How can a small protein cover a surface where oily and charged side chains lie close together? That is the problem posed by this target, a bacterial protein annotated as RNA signal recognition particle 4.5S RNA. Burying nonpolar groups is generally favorable, whereas polar groups stripped of water need new partners.

Target sequence: MAYADGFLIPVPKKKLSAYKDISEKAGAIWMEHGALDYKECVGDDLFVEGMTATFPGTLNLKKGEAVIFSWILYKDRAHRDRVNKKVMADPRMAIPPQCPFDPARMLYGGFEALVDASTMKKKPARKAAKKAKKR

Starting minibinder, 82 residues: SNPYVFVLILIPIAFAMLNGGGGYSPEDVQIAIDKAEAMLKALQNSKDRNDDSTKKLIKFLKKLIKALKKLRKRLKEAEANS

Computed backbone of the complex, before any changes:
Amino acid sequence: MAYADGFLIPVPKKKLSAYKDISEKAGAIWMEHGALDYKECVGDDLFVEGMTATFPGTLNLKKGEAVIFSWILYKDRAHRDRVNKKVMADPRMAIPPQCPFDPARMLYGGFEALVDASTMKKKPARKAAKKAKKR
Amino acid sequence: SNPYVFVLILIPIAFAMLNGGGGYSPEDVQIAIDKAEAMLKALQNSKDRNDDSTKKLIKFLKKLIKALKKLRKRLKEAEANS
């Protein structure tokens, strides 16, 4: 089953350029060691009328902060662990003079794909577009 | 010229180790400890060491290193008993 690491990070808007710079280099390292995909997304449409839970609310987002939503995709859990070992050992890692976000406020976790529509095989079957007959 | 790549790599992987993911050896955890200690020393010696964001990162890394050392000890004990 495909596997993902997922992240939600509050980042000061004034530090988004610095965040982008470091995430480009980090992403390149992950992809070189075999990750299937790496994305860093800045929040855009996060407030919908009628929603009781929101990304900003969950993160206690402060004025002047953006939400970063990130993921790294792998073939499976074992592949993720192998890639992470290689990435951790990579000599290109450098020591920051400043971090553009507070790592104590970062949310992260590993997720097994429950559904992966991009790899599902289609069966030759009757089209589901026909409406079910009512009894 | 971008010294910050380390933070985006170290923290997620260290948390994966701490959350009990199988397949990490004491040696894998030691690599994370070494890198975290190198980062901590660099921050403590930087001109910005008294900056609020740097102080928060230093505090976070001290807690992370302590947790990783505890994990490594537990994994070594498990190897000795197998």
């Amino acid at each position: 089953m495909a596997y993902a690491d997922g992240f939600l990070i509050p980042v000061p808007k004034k530090k988004l350029s610095a965040y982008k710079d470091i995430s480009e280099k980090a992403g390149a390292i992950w992809m070189e060691h075999g990750a299937l995909d790496y994305k860093e997304c800045v929040g855009d449409d996060l407030f919908v009328e009628g929603m009781t839970a929101t990304f900003p609310g969950t993160l206690n987002l402060k004025k002047g902060e953006a939400v970063i939503f990130s993921w790294i995709l792998y073939k499976d859990r074992a592949h993720r662990d192998r890639v992470n070992k290689k990435v951790m050992a990579d000599p290109r890692m450098a020591i920051p003079p400043q971090c553009p976000f507070d790592p104590a406020r970062m949310l992260y976790g590993g997720f097994e794909a429950l559904v992966d529509a991009s790899t599902m095989k289609k069966k030759p079957a009757r089209k589901a577009a026909k409406k079910a007959k009512k009894r | 010229s971008n010294p910050y790549v380390f933070v985006l790599i170290l923290i997620p992987i260290a948390f994966a180790m701490l959350n009990g993911g199988g397949g990490y050896s004491p040696e894998d955890v030691q690599i994370a400890i070494d890198k975290a200690e190198a980062m901590l020393k660099a921050l403590q010696n930087s001109k910005d060491r008294n900056d609020d964001s740097t102080k928060k990162l230093i505090k976070f890394l001290k807690k992370l290193i302590k947790a990783l050392k505890k994990l490594r000890k537990r994994l070594k004990e498990a190897e000795a008993n197998s």

All structures and binding effects here are computed predictions, and none is an experimental finding. Each variant carries a mutation in the binder and is compared with the parent, the best design so far, which is replaced only when a variant ranks higher.

## Variant 1

What does p.Pro3Met do in the binder's opening loop?

Result: It is predicted to be neutral. Proline rests against target Pro97, while methionine only grazes target Ala94 and Pro96, so the original contact seems dispensable.

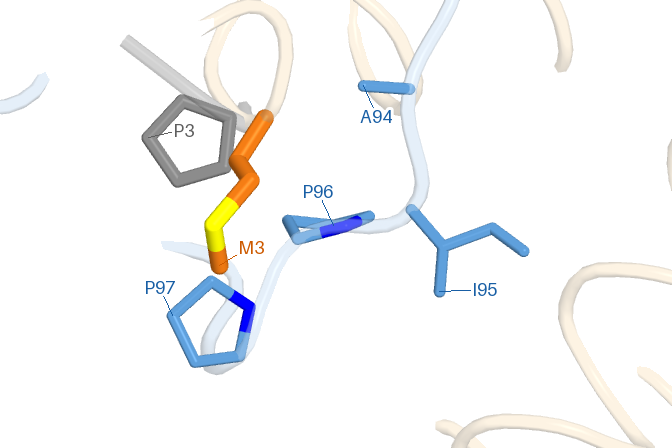
The p.Pro3Met site by target Ala94 to Pro97, with the old side chain gray, the new one orange and target residues blue. The close-ups each come from a single predicted structure, whose polar contacts are dashed; some don't hold up in repeat predictions, and the text doesn't count them.

## Variant 2

How does p.Ile9Ala fare in helix 1?

Result: It ranks level with the parent. Isoleucine touches target Ile29, Trp30, Val87 and Met93, of which alanine keeps only Trp30. A new hydrogen bond from binder Lys35 to the backbone of target Asp90 may offset the lost packing.

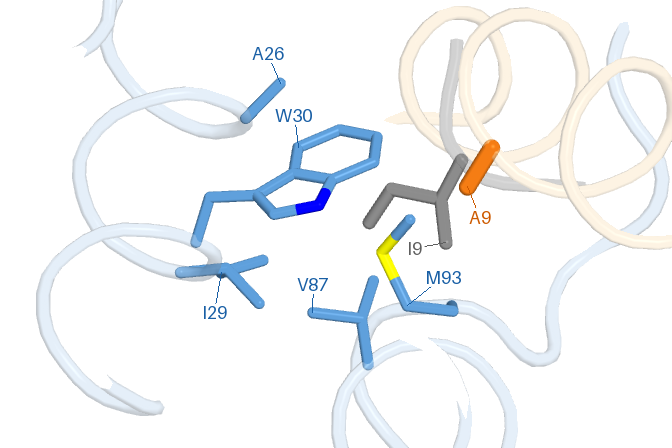
The p.Ile9Ala site with target Ile29, Trp30, Val87 and Met93.

## Variant 3

What happens when p.Leu8Tyr adds a phenol ring to helix 1?

Result: Little change is expected. Tyrosine keeps target Tyr19, Ile22 and Phe101, loses Ser23 and Ala26, and hydrogen bonds to target Tyr38 and Glu40. The new bonds may only repay the cost of burying polar groups.

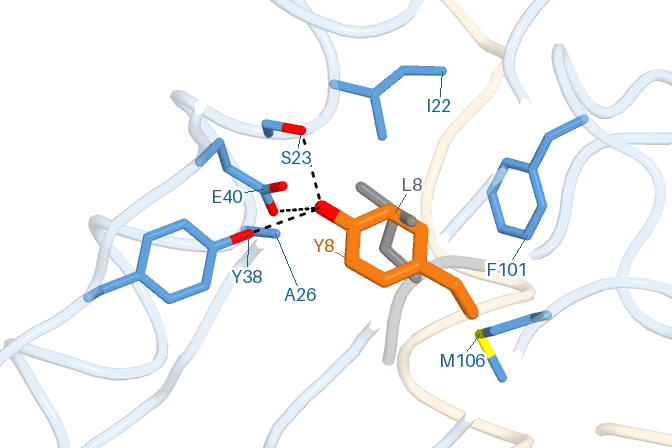
The p.Leu8Tyr site with target Ile22, Tyr38, Glu40 and Phe101.

## Variant 4

What is the effect of p.Phe60Ile in helix 3?

Result: It is predicted to be deleterious. Phenylalanine lies against target Pro103 and Ala104. Its ring may help seat the binder, but the isoleucine variant cannot be placed reliably, leaving that explanation uncertain.

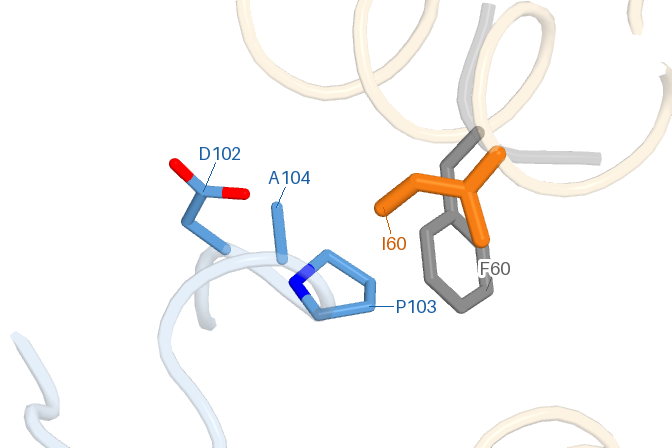
The p.Phe60Ile site with target Asp102, Pro103 and Ala104.

## Variant 5

Does trimming a helix 1 side chain with p.Val7Ala matter?

Result: The ranking hardly moves. Alanine retains target Cys99 and gives up target Pro96 and Phe101, suggesting that valine's extra reach adds little.

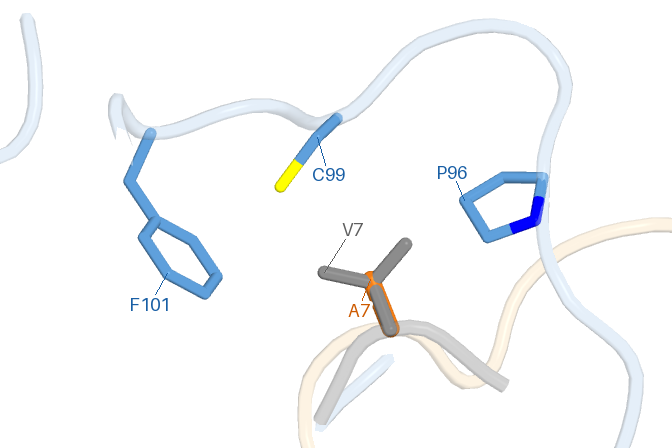
The p.Val7Ala site with target Pro96, Cys99 and Phe101.

## Variant 6

What follows from p.Leu8Val?

Result: The predicted effect is neutral. Valine loses leucine's hold on the patch around target Tyr19, Ile22 and Phe101. Binder Val5 also leaves target Ile22, while binder Leu57 gains target Cys99. The contacts do not readily explain why so much loss is tolerated.

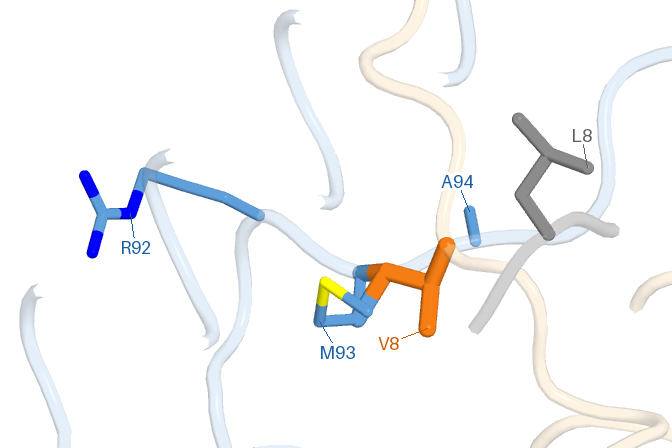
The p.Leu8Val site, with the old binder laid onto the new pose, near target Arg92, Met93 and Ala94.

## Variant 7

How does p.Pro12Lys, a positive charge in helix 1, compare?

Result: It is predicted to boost binding and becomes the parent. Proline touches only target Phe7. Lysine lies along target Phe7 and Trp30, hydrogen bonds to Tyr38 and Ser70, and forms a salt bridge with Glu40. Its hydrocarbon stem plausibly suits the rings while its charged tip finds polar partners. Replacing proline may also ease helix formation.

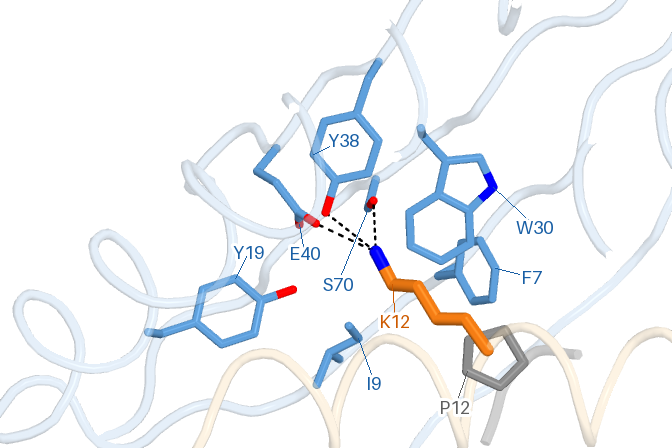
The p.Pro12Lys site with target Phe7, Trp30, Tyr38, Glu40 and Ser70.

## Variant 8

What comes of adding a negative charge to a loop with p.Asn50Asp?

Result: Neither gain nor loss is predicted. This fits a position where neither side chain makes lasting contact with the target.

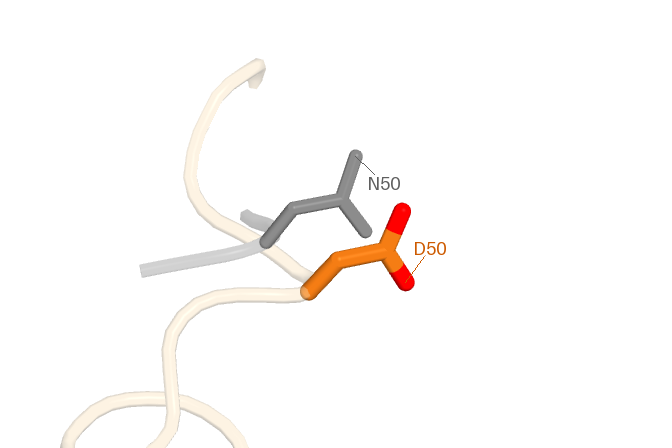
The p.Asn50Asp site, with no target residue near enough to draw.

## Variant 9

What does the added hydroxyl of p.Phe6Tyr do in the opening loop?

Result: The variant ranks alongside the parent. Both rings lean on target Met93, and the hydroxyl gains no hydrogen bond to the target.

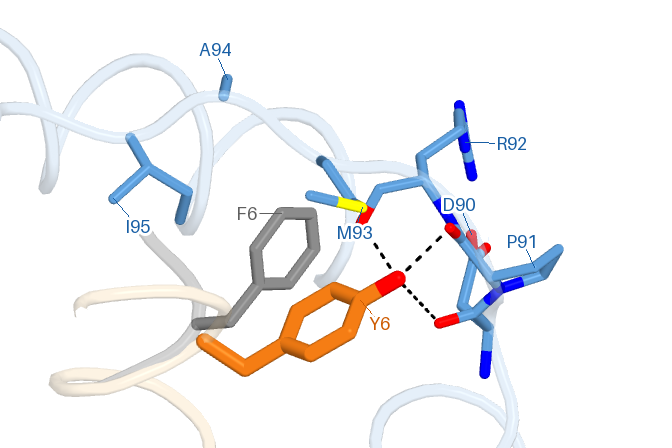
The p.Phe6Tyr site with target Asp90 to Ile95.

## Variant 10

How does p.Val5Ile affect the same loop?

Result: It is expected to help and is carried forward. Valine contacts target Ile22, Lys25 and Ala26, whereas isoleucine merely brushes target Met93, Ile95 and Pro97. Meanwhile, binder Tyr4 gains target Ala94 and Ile95, and binder Phe6 gains target Lys25. The benefit may therefore come from a rearranged loop more than from isoleucine's own contacts.

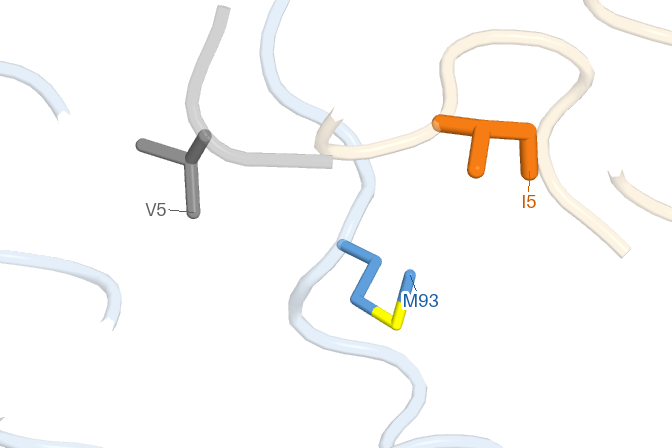
The p.Val5Ile site, with the old binder laid onto the new pose, near target Met93.

## Variant 11

What about p.Tyr24Lys, in the loop after helix 1?

Result: It ranks lower. Tyrosine hydrogen bonds to target Asp81 and Asn84 and sits against Lys85. Lysine only skims Asp81, and binder Gly23 loses its backbone bond to that residue. An opposite charge apparently cannot replace the fit of the ring and hydroxyl.

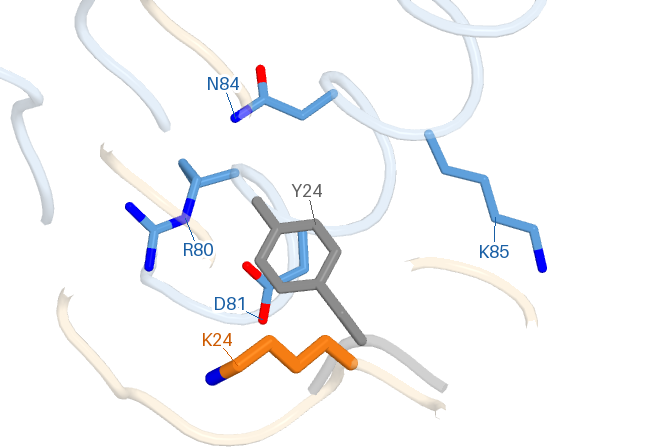
The p.Tyr24Lys site with target Asp81, Asn84 and Lys85.

## Variant 12

What happens with p.Lys12Ser?

Result: A loss is predicted. Serine still touches target Phe7 and Trp30 and bonds to target Asp5, but the links to target Glu40 and Ser70 vanish and the binder shifts. Since serine also avoids proline's backbone constraint, lysine's advantage probably lies in its reach and charge.

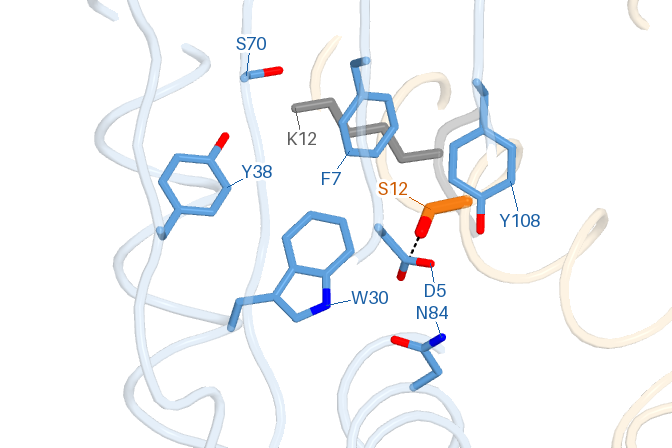
The p.Lys12Ser site with target Asp5, Phe7, Trp30 and Ser70.

## Variant 13

Does p.Asn2Glu, near the binder's amino terminus, make a difference?

Result: It is predicted to be neutral. Asparagine has no stable partner in this parent. Glutamate meets target Lys25 but forms no salt bridge, and nearby binder Tyr4 and Phe6 lose some packing.

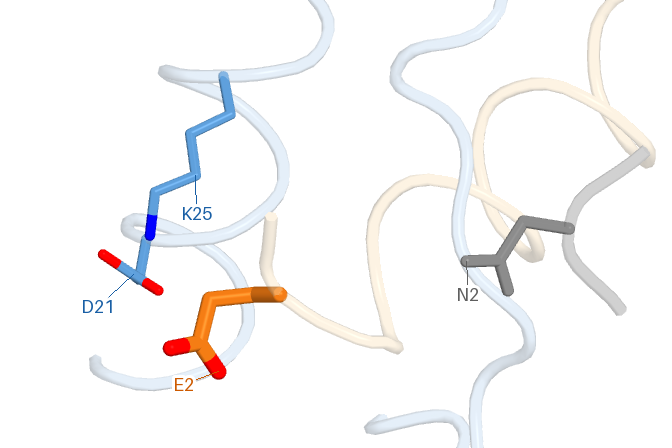
The p.Asn2Glu site, with the old binder laid onto the new pose, near target Asp21 and Lys25.

## Variant 14

What follows when p.Phe6Asn swaps a ring for a small amide?

Result: A large gain is predicted, making this the new parent. Phenylalanine by now touches target Ile22, Lys25, Ala26, Ile29, Met93 and Ile95. Asparagine trades all this for a hydrogen bond to the Ile22 backbone. Binder Leu8, Ile9 and Ile31 gain target Tyr19, Ile29 and Met88, respectively, suggesting that the bulky ring keeps the helices from settling.

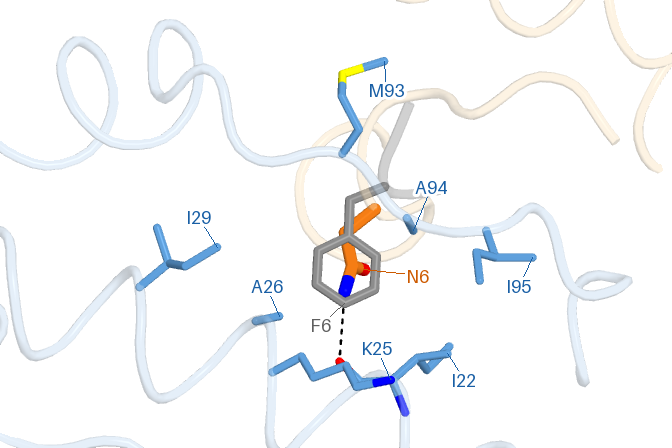
The p.Phe6Asn site with target Ile22, Lys25, Ile29 and Met93.

## Variant 15

How does p.Leu10Asp fare in helix 1?

Result: It is predicted to be strongly deleterious. Leucine nestles against target Met88, while aspartate finds no lasting partner, and binder Ala32 loses Met88 too. A carboxylate is probably a poor neighbor for this nonpolar side chain.

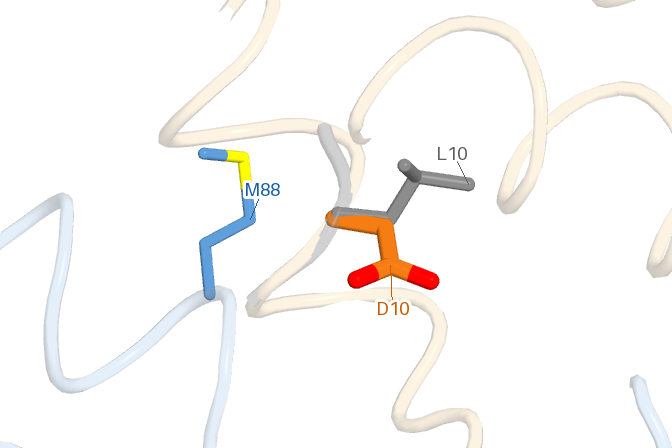
The p.Leu10Asp site with target Met88.

## Variant 16

What about an uncharged replacement, p.Leu10Ser?

Result: This also ranks far lower. Serine scarcely reaches target Met88, and binder Ile9 loses target Ile29. Charge alone thus cannot explain both position 10 outcomes, and lost hydrophobic packing is the likelier shared cause.

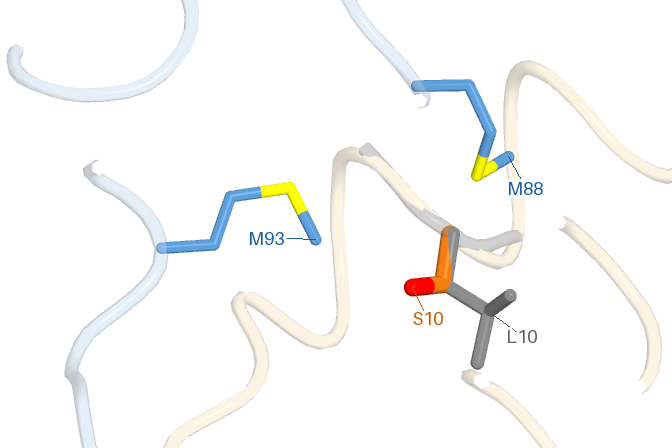
The p.Leu10Ser site with target Met88 and Met93.

## Variant 17

What is the effect of p.Asn6Tyr?

Result: It is predicted to diminish binding sharply. Tyrosine touches target Lys25 and Ala94 but forfeits the bond to the target Ile22 backbone, and binder Ile9 loses target Ile29. Phenylalanine and tyrosine both rank far below asparagine, supporting the inference that a small polar group fits better here.

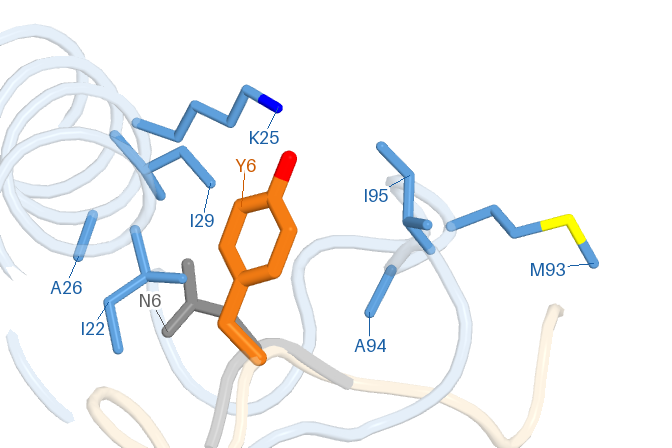
The p.Asn6Tyr site with target Ile22, Lys25, Ile29 and Ala94.

## Variant 18

What does p.Asp28Met do in helix 2?

Result: It is expected to hurt. Methionine touches target Lys85 and Met88 but cannot keep aspartate's salt bridge to Lys85. Binder Gly23 and Tyr24 also lose Lys85, and binder Leu10 loses Met88, so the charge pair may help organize its surroundings.

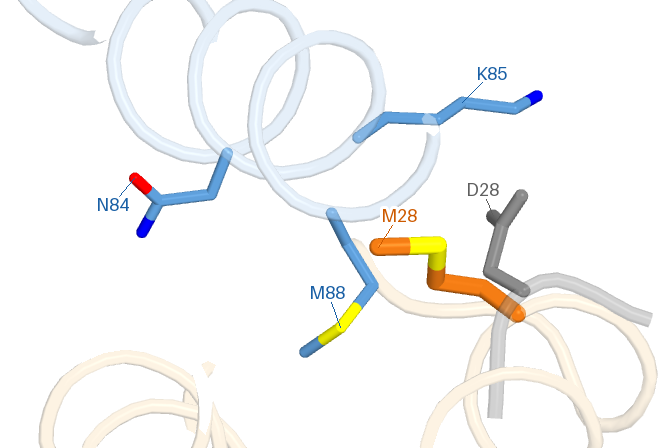
The p.Asp28Met site with target Asn84, Lys85 and Met88.

## Which design ranks highest?

The best design carries p.Val5Ile/p.Phe6Asn/p.Pro12Lys. It ranks far above the start, and its interface is predicted with confidence.

Final sequence: SNPYINVLILIKIAFAMLNGGGGYSPEDVQIAIDKAEAMLKALQNSKDRNDDSTKKLIKFLKKLIKALKKLRKRLKEAEANS

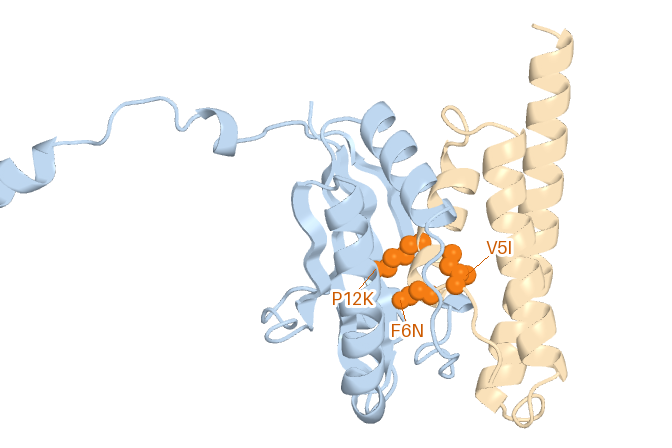
The final complex, with the target pale blue, the binder pale orange and side chains that differ from the start as orange spheres.

## What does this target want?

The predictions favor a largely nonpolar helix 1, with binder Leu10 against target Met88 and a long, positive Lys12 reaching past target Phe7 and Trp30 to Glu40. Around it they favor binder Asn6 bonding to the target Ile22 backbone, Tyr24 engaging target Asp81 and Asn84, and Asp28 pairing with target Lys85. Binder Ile5 seems to help indirectly, and the ring of Phe60 is preferred for less certain reasons.

The individual changes tried at binder positions 2, 3, 7, 8, 9 and 50 are tolerated. The predictions argue against aromatic bulk at 6, small polar residues at 10, a short side chain at 12, and giving up the polar partnerships at 24 and 28.